# Fitting a Nanobody to a Methyltransferase Surface

An arginine projects from a helix of the target, an isoprenylcysteine carboxylmethyltransferase family protein from Gammaproteobacteria. It offers a binder both a positive charge and a hydrocarbon stem to lean against. All structures and outcomes described here come from computation, with no experimental measurement.

Target sequence: MDTGTGPVYLAMFAVWCYWLGVAVMGLRARLQGTRNAGLLPGQVLEKLMWIAWVPVIAGWILFPWFTLSLDDVPWQLPPVVLEGIFWPGLRWLAAAAAWLCFAATIFCWRWMGTNWRVAVTPDAPGELITGGPFSRVRHPIYALSITMIWCTSVAAPSWPLLVAALMHTILMNLKARNEEQWMLQAHGQAYSDYQRGTNRFLPFRAIR

Starting nanobody sequence: EVQLVESGGGLVQAGGSLRLSCVASGITISFNLLAWYRQPPGNERDWVATILLFLTDYADSVKGRFTVSRDNAKNTLYLQMNSLEPEDTATYYCWDNDNVIWGQGTLVTVSS

The predicted pose of the binder on its target:
């Protein structure tokens, strides 16, 4: 009972802070004088992925709040599943893990500095970053965002949020591949060597 | 052995057409980001076209003339090149982003 709302509040605020942070980072990128600032996609392929992605983000932000604000909605999970699989200890751990993902994301943002972009910017690709968290994975921010939405889905379980988590995972995989293409185009062999020495999302071992 | 092998290049007159093929062996390309690049003589390798799932994208210089496609049953990537111009003369390479490998290249020469 009490355990049904605590984890949801904690996770919801993490998500809201995260997306506010993304907005702040986008604004700062624009203020650095780049023409596109990476706020909107300039590439056709990226635009198509963004059409699918924006509703997923909106759902991620809003459905924890709907879980708190509305009763007896048709998209709630059955009580048996909520009480069995999504027991209170797990949900609290997931909410805490969401905040750790956000903190780690801030660290990655600071490591990127002026190279941070919301979308691919083919005309201004930026510097190749391979150190720090990027020495282990090519896309640590995307990996953290995938982890975070699944943590949110455990902390505030509902059908729409589980679907959003699945869609986000798929879309991040596609967006990562698209970004790798443009980084290869901008940096050539330096980037392909980096690809061979790192994994896309998982830090367990380098793929050669 | 994992490799990509391009074929279908050759000499063609301006306005003509060619279809390039890139056959993958030792790997499955069905869900990979695949691309075509070209290297004009004396120049760096330039991006031409990309396919990811059912999504495609093209360089402005080839848009409307070139079509990239994938045949999952044959494990083959295609580039249909129409209305060829002398500026399209280059060695064409296929790229598999997921396996981080290039093909060997196939030369396309467009004569005026």
């Amino acid at each position: 009972m009490d355990t049904g709302t605590g984890p949801v509040y904690l996770a919801m605020f993490a998500v809201w802070c995260y997306w506010l942070g993304v907005a702040v980072m986008g604004l700062r990128a624009r203020l650095q004088g780049t023409r596109n600032a990476g706020l909107l996609p300039g590439q056709v392929l990226e635009k198509l992925m963004w059409i699918a992605w924006v509703p997923v983000i909106a759902g991620w932000i809003l459905f924890p709040w709907f879980t708190l604000s509305l009763d007896d909605v048709p998209w709630q999970l059955p009580p048996v599943v909520l009480e069995g699989i999504f027991w209170p200890g797990l949900r609290w751990l997931a909410a805490a893990a969401a905040w750790l993902c956000f903190a780690a994301t801030i660290f990655c943002w600071r490591w990127m500095g002026t190279n941070w972009r919301v979308a691919v910017t083919p005309d201004a690709p930026g510097e190749l970053i391979t150190g720090g968290p990027f020495s282990r994975v090519r896309h640590p921010i995307y990996a953290l965002s995938i982890t975070m939405i699944w943590c949110t889905s455990v902390a505030a379980p509902s059908w729409p949020l589980l679907v959003a988590a699945l869609m986000h995972t798929i879309l991040m995989n596609l967006k990562a591949r698209n970004e790798e293409q443009w980084m290869l185009q901008a940096h050539g062999q330096a980037y392909s060597d980096y690809q061979r020495g790192t994994n896309r999302f998982l830090p367990f071992r380098a793929i050669r | 052995e994992v490799q990509l092998v391009e074929s279908g290049g050759g000499l063609v007159q301006a306005g003509g057409s060619l279809r390039l093929s890139c056959v993958a062996s030792g790997i499955t390309i069905s869900f990979n980001l695949l691309a075509w690049y070209r290297q004009p003589p004396g120049n760096e390798r330039d991006w031409v076209a990309t396919i990811l799932l059912f999504l495609t994208d093209y360089a402005d210089s080839v848009k409307g003339r070139f079509t990239v496609s994938r045949d999952n049953a044959k494990n083959t990537l295609y580039l249909q090149m129409n209305s060829l111009e002398p500026e399209d003369t280059a060695t064409y390479y296929c790229w598999d982003n997921d396996n981080v490998i290039w093909g060997q290249g196939t030369l396309v020469t467009v004569s005026s």

Numbering runs sequentially along each chain, without an antibody scheme. The arginine is target R177, which initially forms a salt bridge with binder D98. The nanobody's CDR2 loop covers target leucines, while its framework lies against target W182, L184 and Q185. Each trial makes substitutions in the template, the best binder so far.

## Trial 1

The substitutions are L to Y at position 53, N to F at 97 and V to A at 100. The variant ranks far lower, with no reliable pose. Phenylalanine cannot reproduce the hydrogen bonds from binder N97 to target E180 and Q195, and alanine offers less surface to target S192, Q195 and R196. Either could matter, as could added bulk beside target L174.

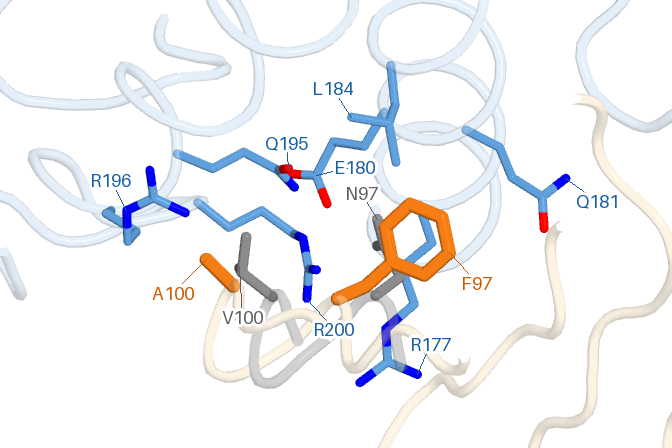
N to F at 97 and V to A at 100 near target E180, Q195 and R196, with old side chains gray, new ones orange and target residues blue. Each close-up shows one of several predicted models, with close polar atoms joined by dashes; the text goes by what most predictions agree on, which may be fewer bonds.

## Trial 2

With T to H at position 50 and W to M at 95, predicted affinity is much lower. No dependable pose emerges. In the template, binder T50 hydrogen-bonds to target Q181 and binder W95 rests on target L184. Methionine keeps the hydrophobic character but may be a poor replacement for a broad, rigid ring.

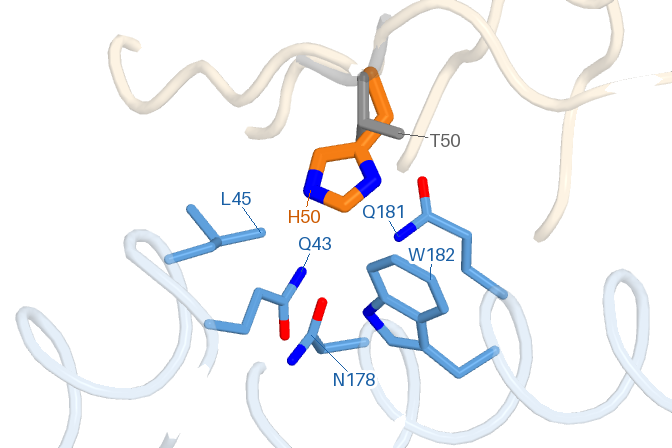
T to H at 50, overlaid on the template's pose near target N178 and Q181.

## Trial 3

Changing L to Y at position 55 and W to E at 95 ranks the design far lower and leaves its placement uncertain. Both original side chains cover target leucines: L45 and L48 for position 55, L184 for position 95. Bringing a hydroxyl and especially a charge to these nonpolar surfaces is plausibly costly.

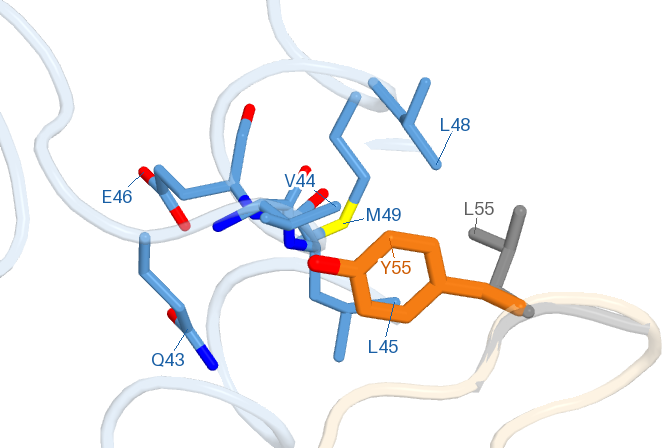
L to Y at 55, overlaid on the template's pose near target V44, L45 and L48.

## Trial 4

Here L to V at position 33 accompanies D to K at 57. Predicted affinity is far lower, and the complex cannot be modelled with confidence. Valine may fit target R177 and Q181 less well than leucine, while lysine reverses the charge of a side chain that hydrogen-bonded to target Q43.

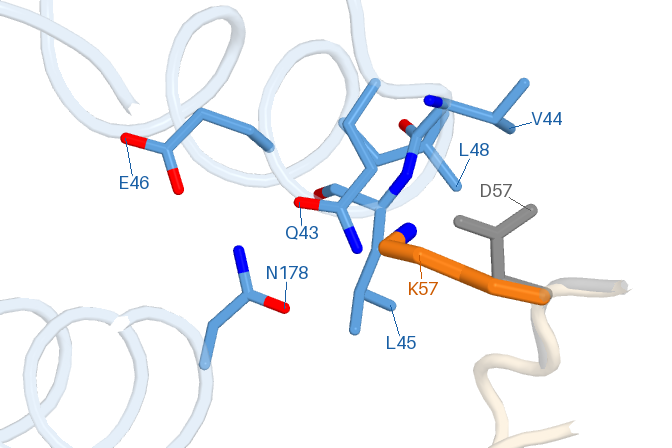
D to K at 57, overlaid on the template's pose near target Q43 and L45.

## Trial 5

The pair L to Q at position 33 and N to R at 97 ranks much lower, without a trustworthy pose. An arginine might seem a good partner for target E180, but target R177 and R200 are also nearby. Repulsion or excess length could be responsible, as could the loss of a nonpolar contact at binder position 33.

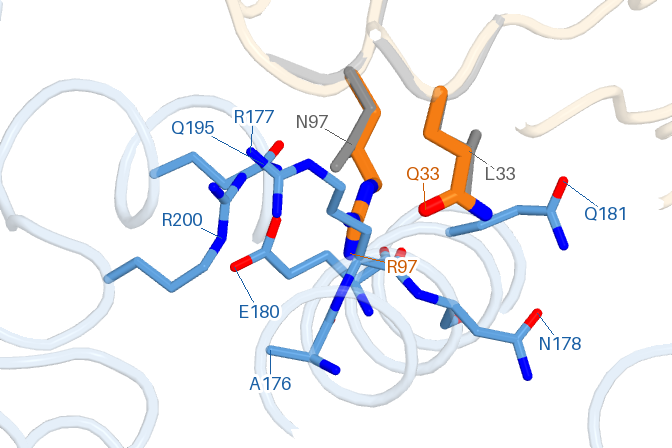
L to Q at 33 and N to R at 97, overlaid on the template's pose near target R177, E180 and Q181.

## Trial 6

When N to R at position 97 is combined with D to N at 98, predicted affinity is far lower. The binding geometry is unresolved. Binder D98 forms salt bridges with target R177 and R200, so neutralizing it while adding a positive neighbour probably spoils the charge match.

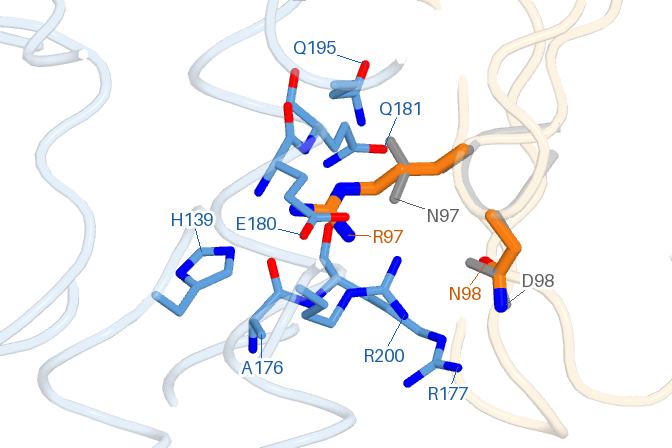
N to R at 97 and D to N at 98, overlaid on the template's pose near target R177, E180 and R200.

## Trial 7

The substitutions T to Q at position 50 and I to Y at 51 rank higher, and the variant becomes the template. The longer Q50 hydrogen-bonds to target N178, where threonine engaged target Q181. Binder Y37 now bonds to Q181, binder W47 gains a backbone hydrogen bond with target Q185, and binder L52 reaches target R177.

This revised network may explain the gain. Position 51 makes no lasting target contact before or after, though an indirect contribution remains possible.

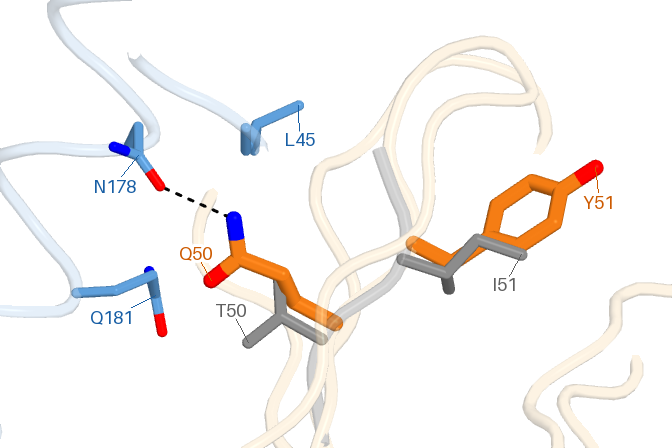
T to Q at 50 and I to Y at 51, with target L45, N178 and Q181.

## Trial 8

With L to Y at position 52 and L to F at 55, predicted affinity is lower. Both rings broaden their contacts: Y52 adds target L45 to L174 and R177, and F55 adds target V44 and L48 to L45. However, binder W47 loses its backbone bond with target Q185, and binder V100 trades target S192 for R208. Local gains may come at the expense of fit elsewhere, and the template stays unchanged.

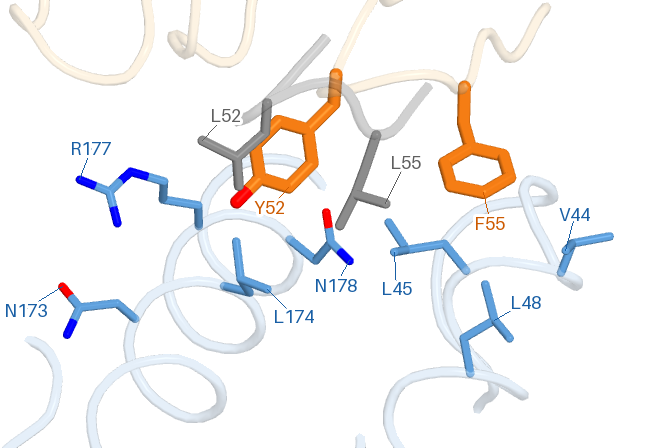
L to Y at 52 and L to F at 55, with target V44, L45, L48, L174 and R177.

## Trial 9

This variant carries L to F at position 34, L to Y at 52 and D to N at 57. It ranks higher and replaces the template. Y52 keeps leucine's contacts with target L174 and R177 and adds a hydrogen bond to R177. N57 lies against target L45 instead of bonding to Q43, a setting that may suit a neutral side chain.

Position 34 stays out of steady contact. Since Y52 also appears in trial 8, its value seems to depend on the accompanying substitutions.

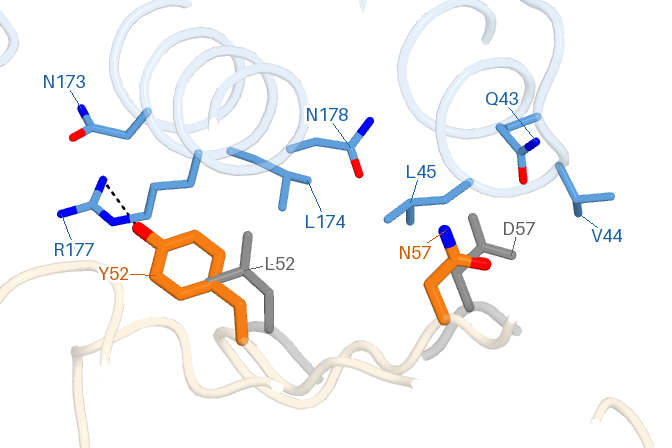
L to Y at 52 and D to N at 57, with target Q43, L45, L174 and R177.

## Trial 10

Introducing L to Y at position 33 and D to W at 98 makes predicted affinity much lower. No convincing pose is found. Tryptophan cannot maintain the salt bridges to target R177 and R200, and tyrosine may crowd the space beside target R177 and Q181.

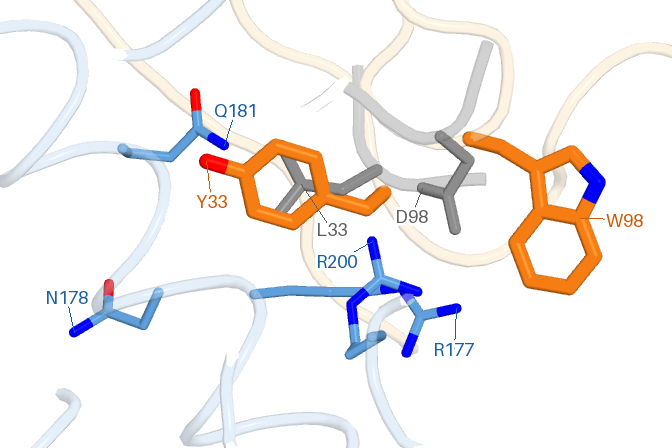
L to Y at 33 and D to W at 98, overlaid on the template's pose near target R177, Q181 and R200.

## Trial 11

The variant with F to R at position 31 and Q to T at 50 ranks far lower and has no well-defined pose. Binder F31 only grazes target R177, but an arginine there could bring like charges together. Threonine, although compatible with the starting interface, is probably too short to keep glutamine's bond to target N178.

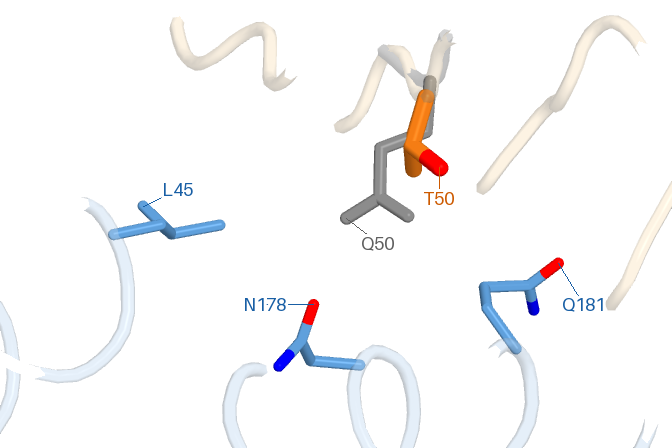
Q to T at 50, overlaid on the template's pose near target N178 and Q181.

## Trial 12

After Y to F at position 52 and N to P at 99, predicted affinity is far lower, with no credible pose. Phenylalanine lacks the hydroxyl available for bonding to target R177. Binder N99 scarcely meets target R208, but proline could distort CDR3 next to D98, so the hydroxyl alone cannot be blamed.

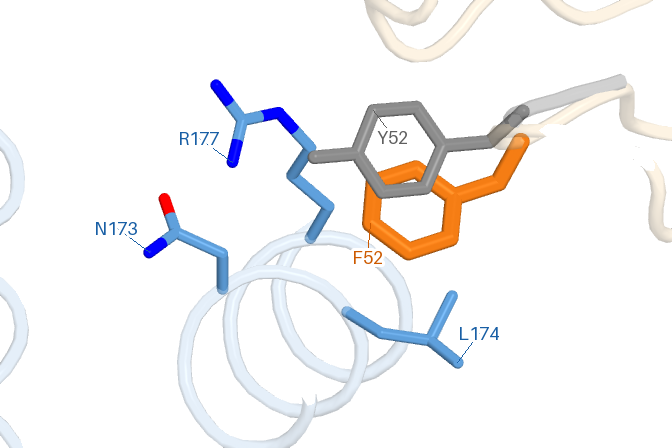
Y to F at 52, overlaid on the template's pose near target N173, L174 and R177.

## Trial 13

The substitutions L to P at position 33 and L to F at 55 give higher predicted affinity and are carried forward. P33 preserves the contacts with target R177 and Q181. F55 gives up target L174 but spreads over V44, L45 and L48, while binder F31 gains L174.

Hydrogen bonds also shift: binder Y37 moves from target Q181 to the backbone of Q185, binder Q50 moves from target N178 to Q185, and binder W47 now simply rests against Q185. The contrast with trial 8 suggests that the surrounding residues determine whether the rings at 52 and 55 fit well together.

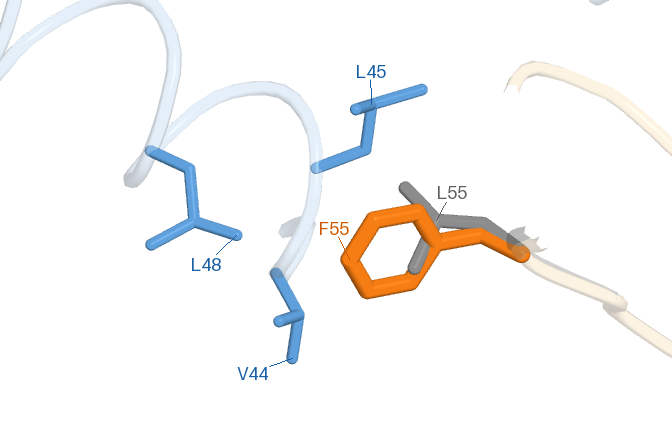
L to F at 55 near target V44, L45 and L48, with the previous binder overlaid on the new pose.

## Trial 14

Substituting N to S at position 97 and V to M at 100 ranks the design much lower. Serine bonds to target Q181 in place of E180 and Q195, perhaps because it cannot span that pair. Methionine keeps valine's partners, target Q195, R196 and R208, and adds a backbone bond with R196. Elsewhere, binder F31 and Y52 lose their packing against target L174, suggesting a wider disturbance.

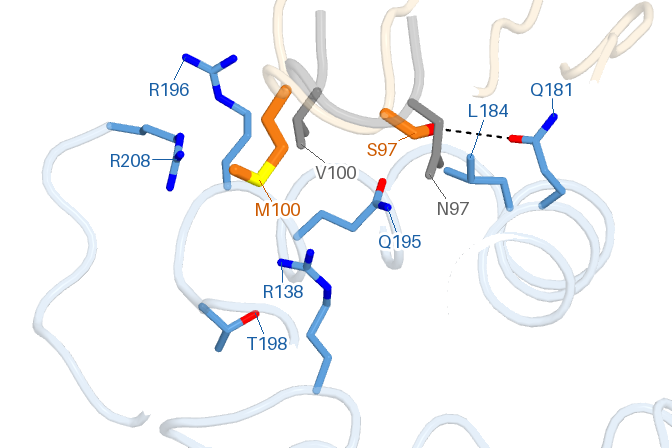
N to S at 97 and V to M at 100, with target Q181, Q195, R196 and R208.

## Trial 15

With F to L at position 31 and Y to Q at 52, the design ranks lower. L31 loses the ring's contacts with target L174 and R177. Q52 retains tyrosine's hydrogen bond to the target L174 backbone and adds one to Q181, but no longer packs against L174. Polar bonds apparently do not make up for uncovering this leucine.

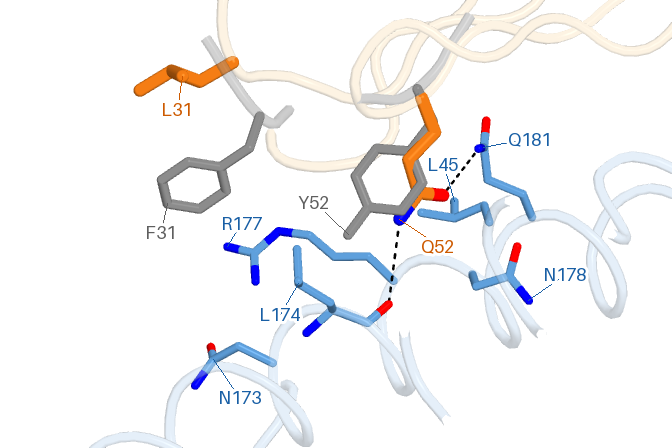
F to L at 31 and Y to Q at 52, with target L174, R177 and Q181.

## Trial 16

Predicted affinity for Y to V at position 51 with Y to P at 52 is far lower. Position 51 has little contact to lose. The template's Y52, however, spans target L45, L174, R177, N178 and Q181, whereas proline just brushes Q181. Binder Y37 and Q50 also lose their bonds to target Q185, consistent with a loosened interface.

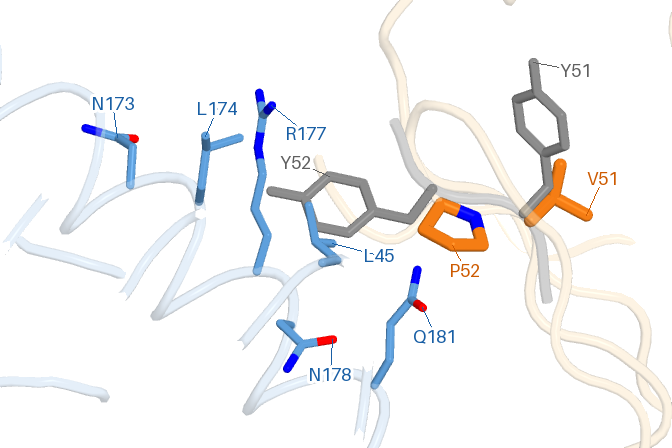
Y to V at 51 and Y to P at 52, with target L45, L174, R177, N178 and Q181.

## Trial 17

Together, Y to T at position 52, W to S at 95 and D to E at 98 rank far lower and yield no reliable pose. Small polar residues replace the rings covering target L174 and L184, a likely source of the loss. Glutamate preserves the charge facing target R177 and R200, but its separate effect is unknown.

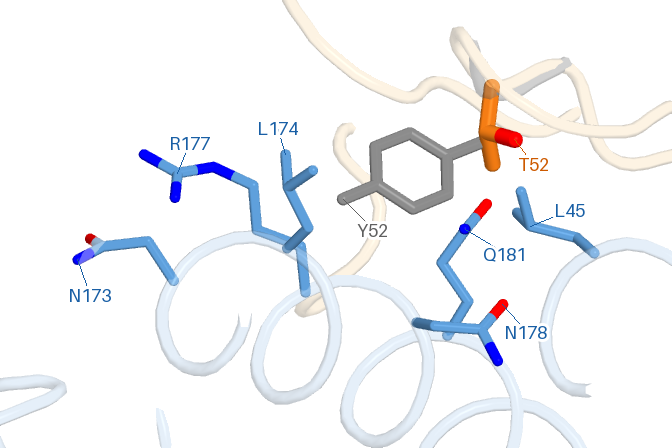
Y to T at 52, overlaid on the template's pose near target L45, L174 and R177.

## Trial 18

The substitutions are F to Y at position 31, Y to F at 51 and Y to V at 52. Predicted affinity is much lower. Y31 loses steady contact with target L174 and R177, and V52 retains only target L45. Position 51 still barely reaches target Q181. As in trial 15, reduced coverage of L174 is a plausible cause.

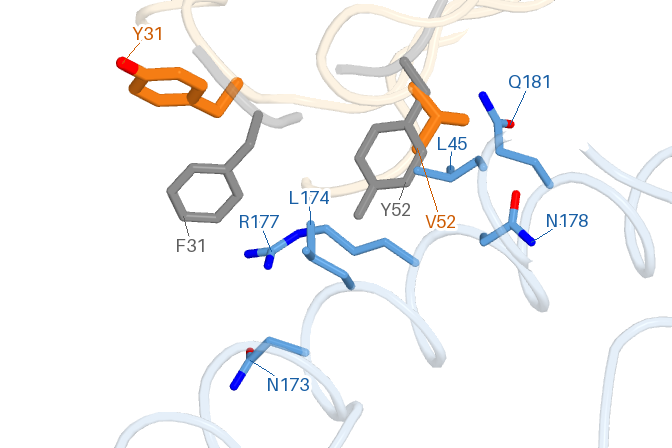
F to Y at 31 and Y to V at 52, with target L45, L174 and R177.

## What the target asks of a binder

The best design comes from trial 13. It ranks far higher than the start and has a confidently predicted interface.

Final nanobody sequence: EVQLVESGGGLVQAGGSLRLSCVASGITISFNPFAWYRQPPGNERDWVAQYYLFFTNYADSVKGRFTVSRDNAKNTLYLQMNSLEPEDTATYYCWDNDNVIWGQGTLVTVSS

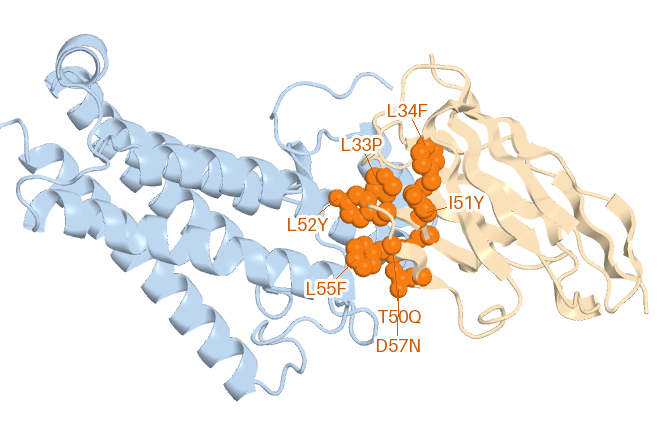
The final complex, with the target pale blue, the binder pale orange and side chains that differ from the start shown as orange spheres.

Because every trial combines substitutions, preferences at individual positions are inferences. The predictions favor aromatic cover for the target's hydrophobic surfaces: binder F31 and Y52 over target L174 and the neighbouring R177, binder F55 over target V44, L45 and L48, and binder W95 over target L184, alongside Y37 and W102. A compact proline at binder position 33 fits against target R177 and Q181.

For the polar surfaces, they favor an acidic D98 facing target R177 and R200, despite nearby E180, and a neutral N97 bridging target E180 and Q195. Binder Q50 and Y37 supply hydrogen bonds to target Q185.

The predictions argue against combinations that shrink the rings at binder positions 52 or 95, remove the charge at 98, or place positive residues at 31, 57 or 97. Extra bulk is favored only where the rest of the interface can accommodate it.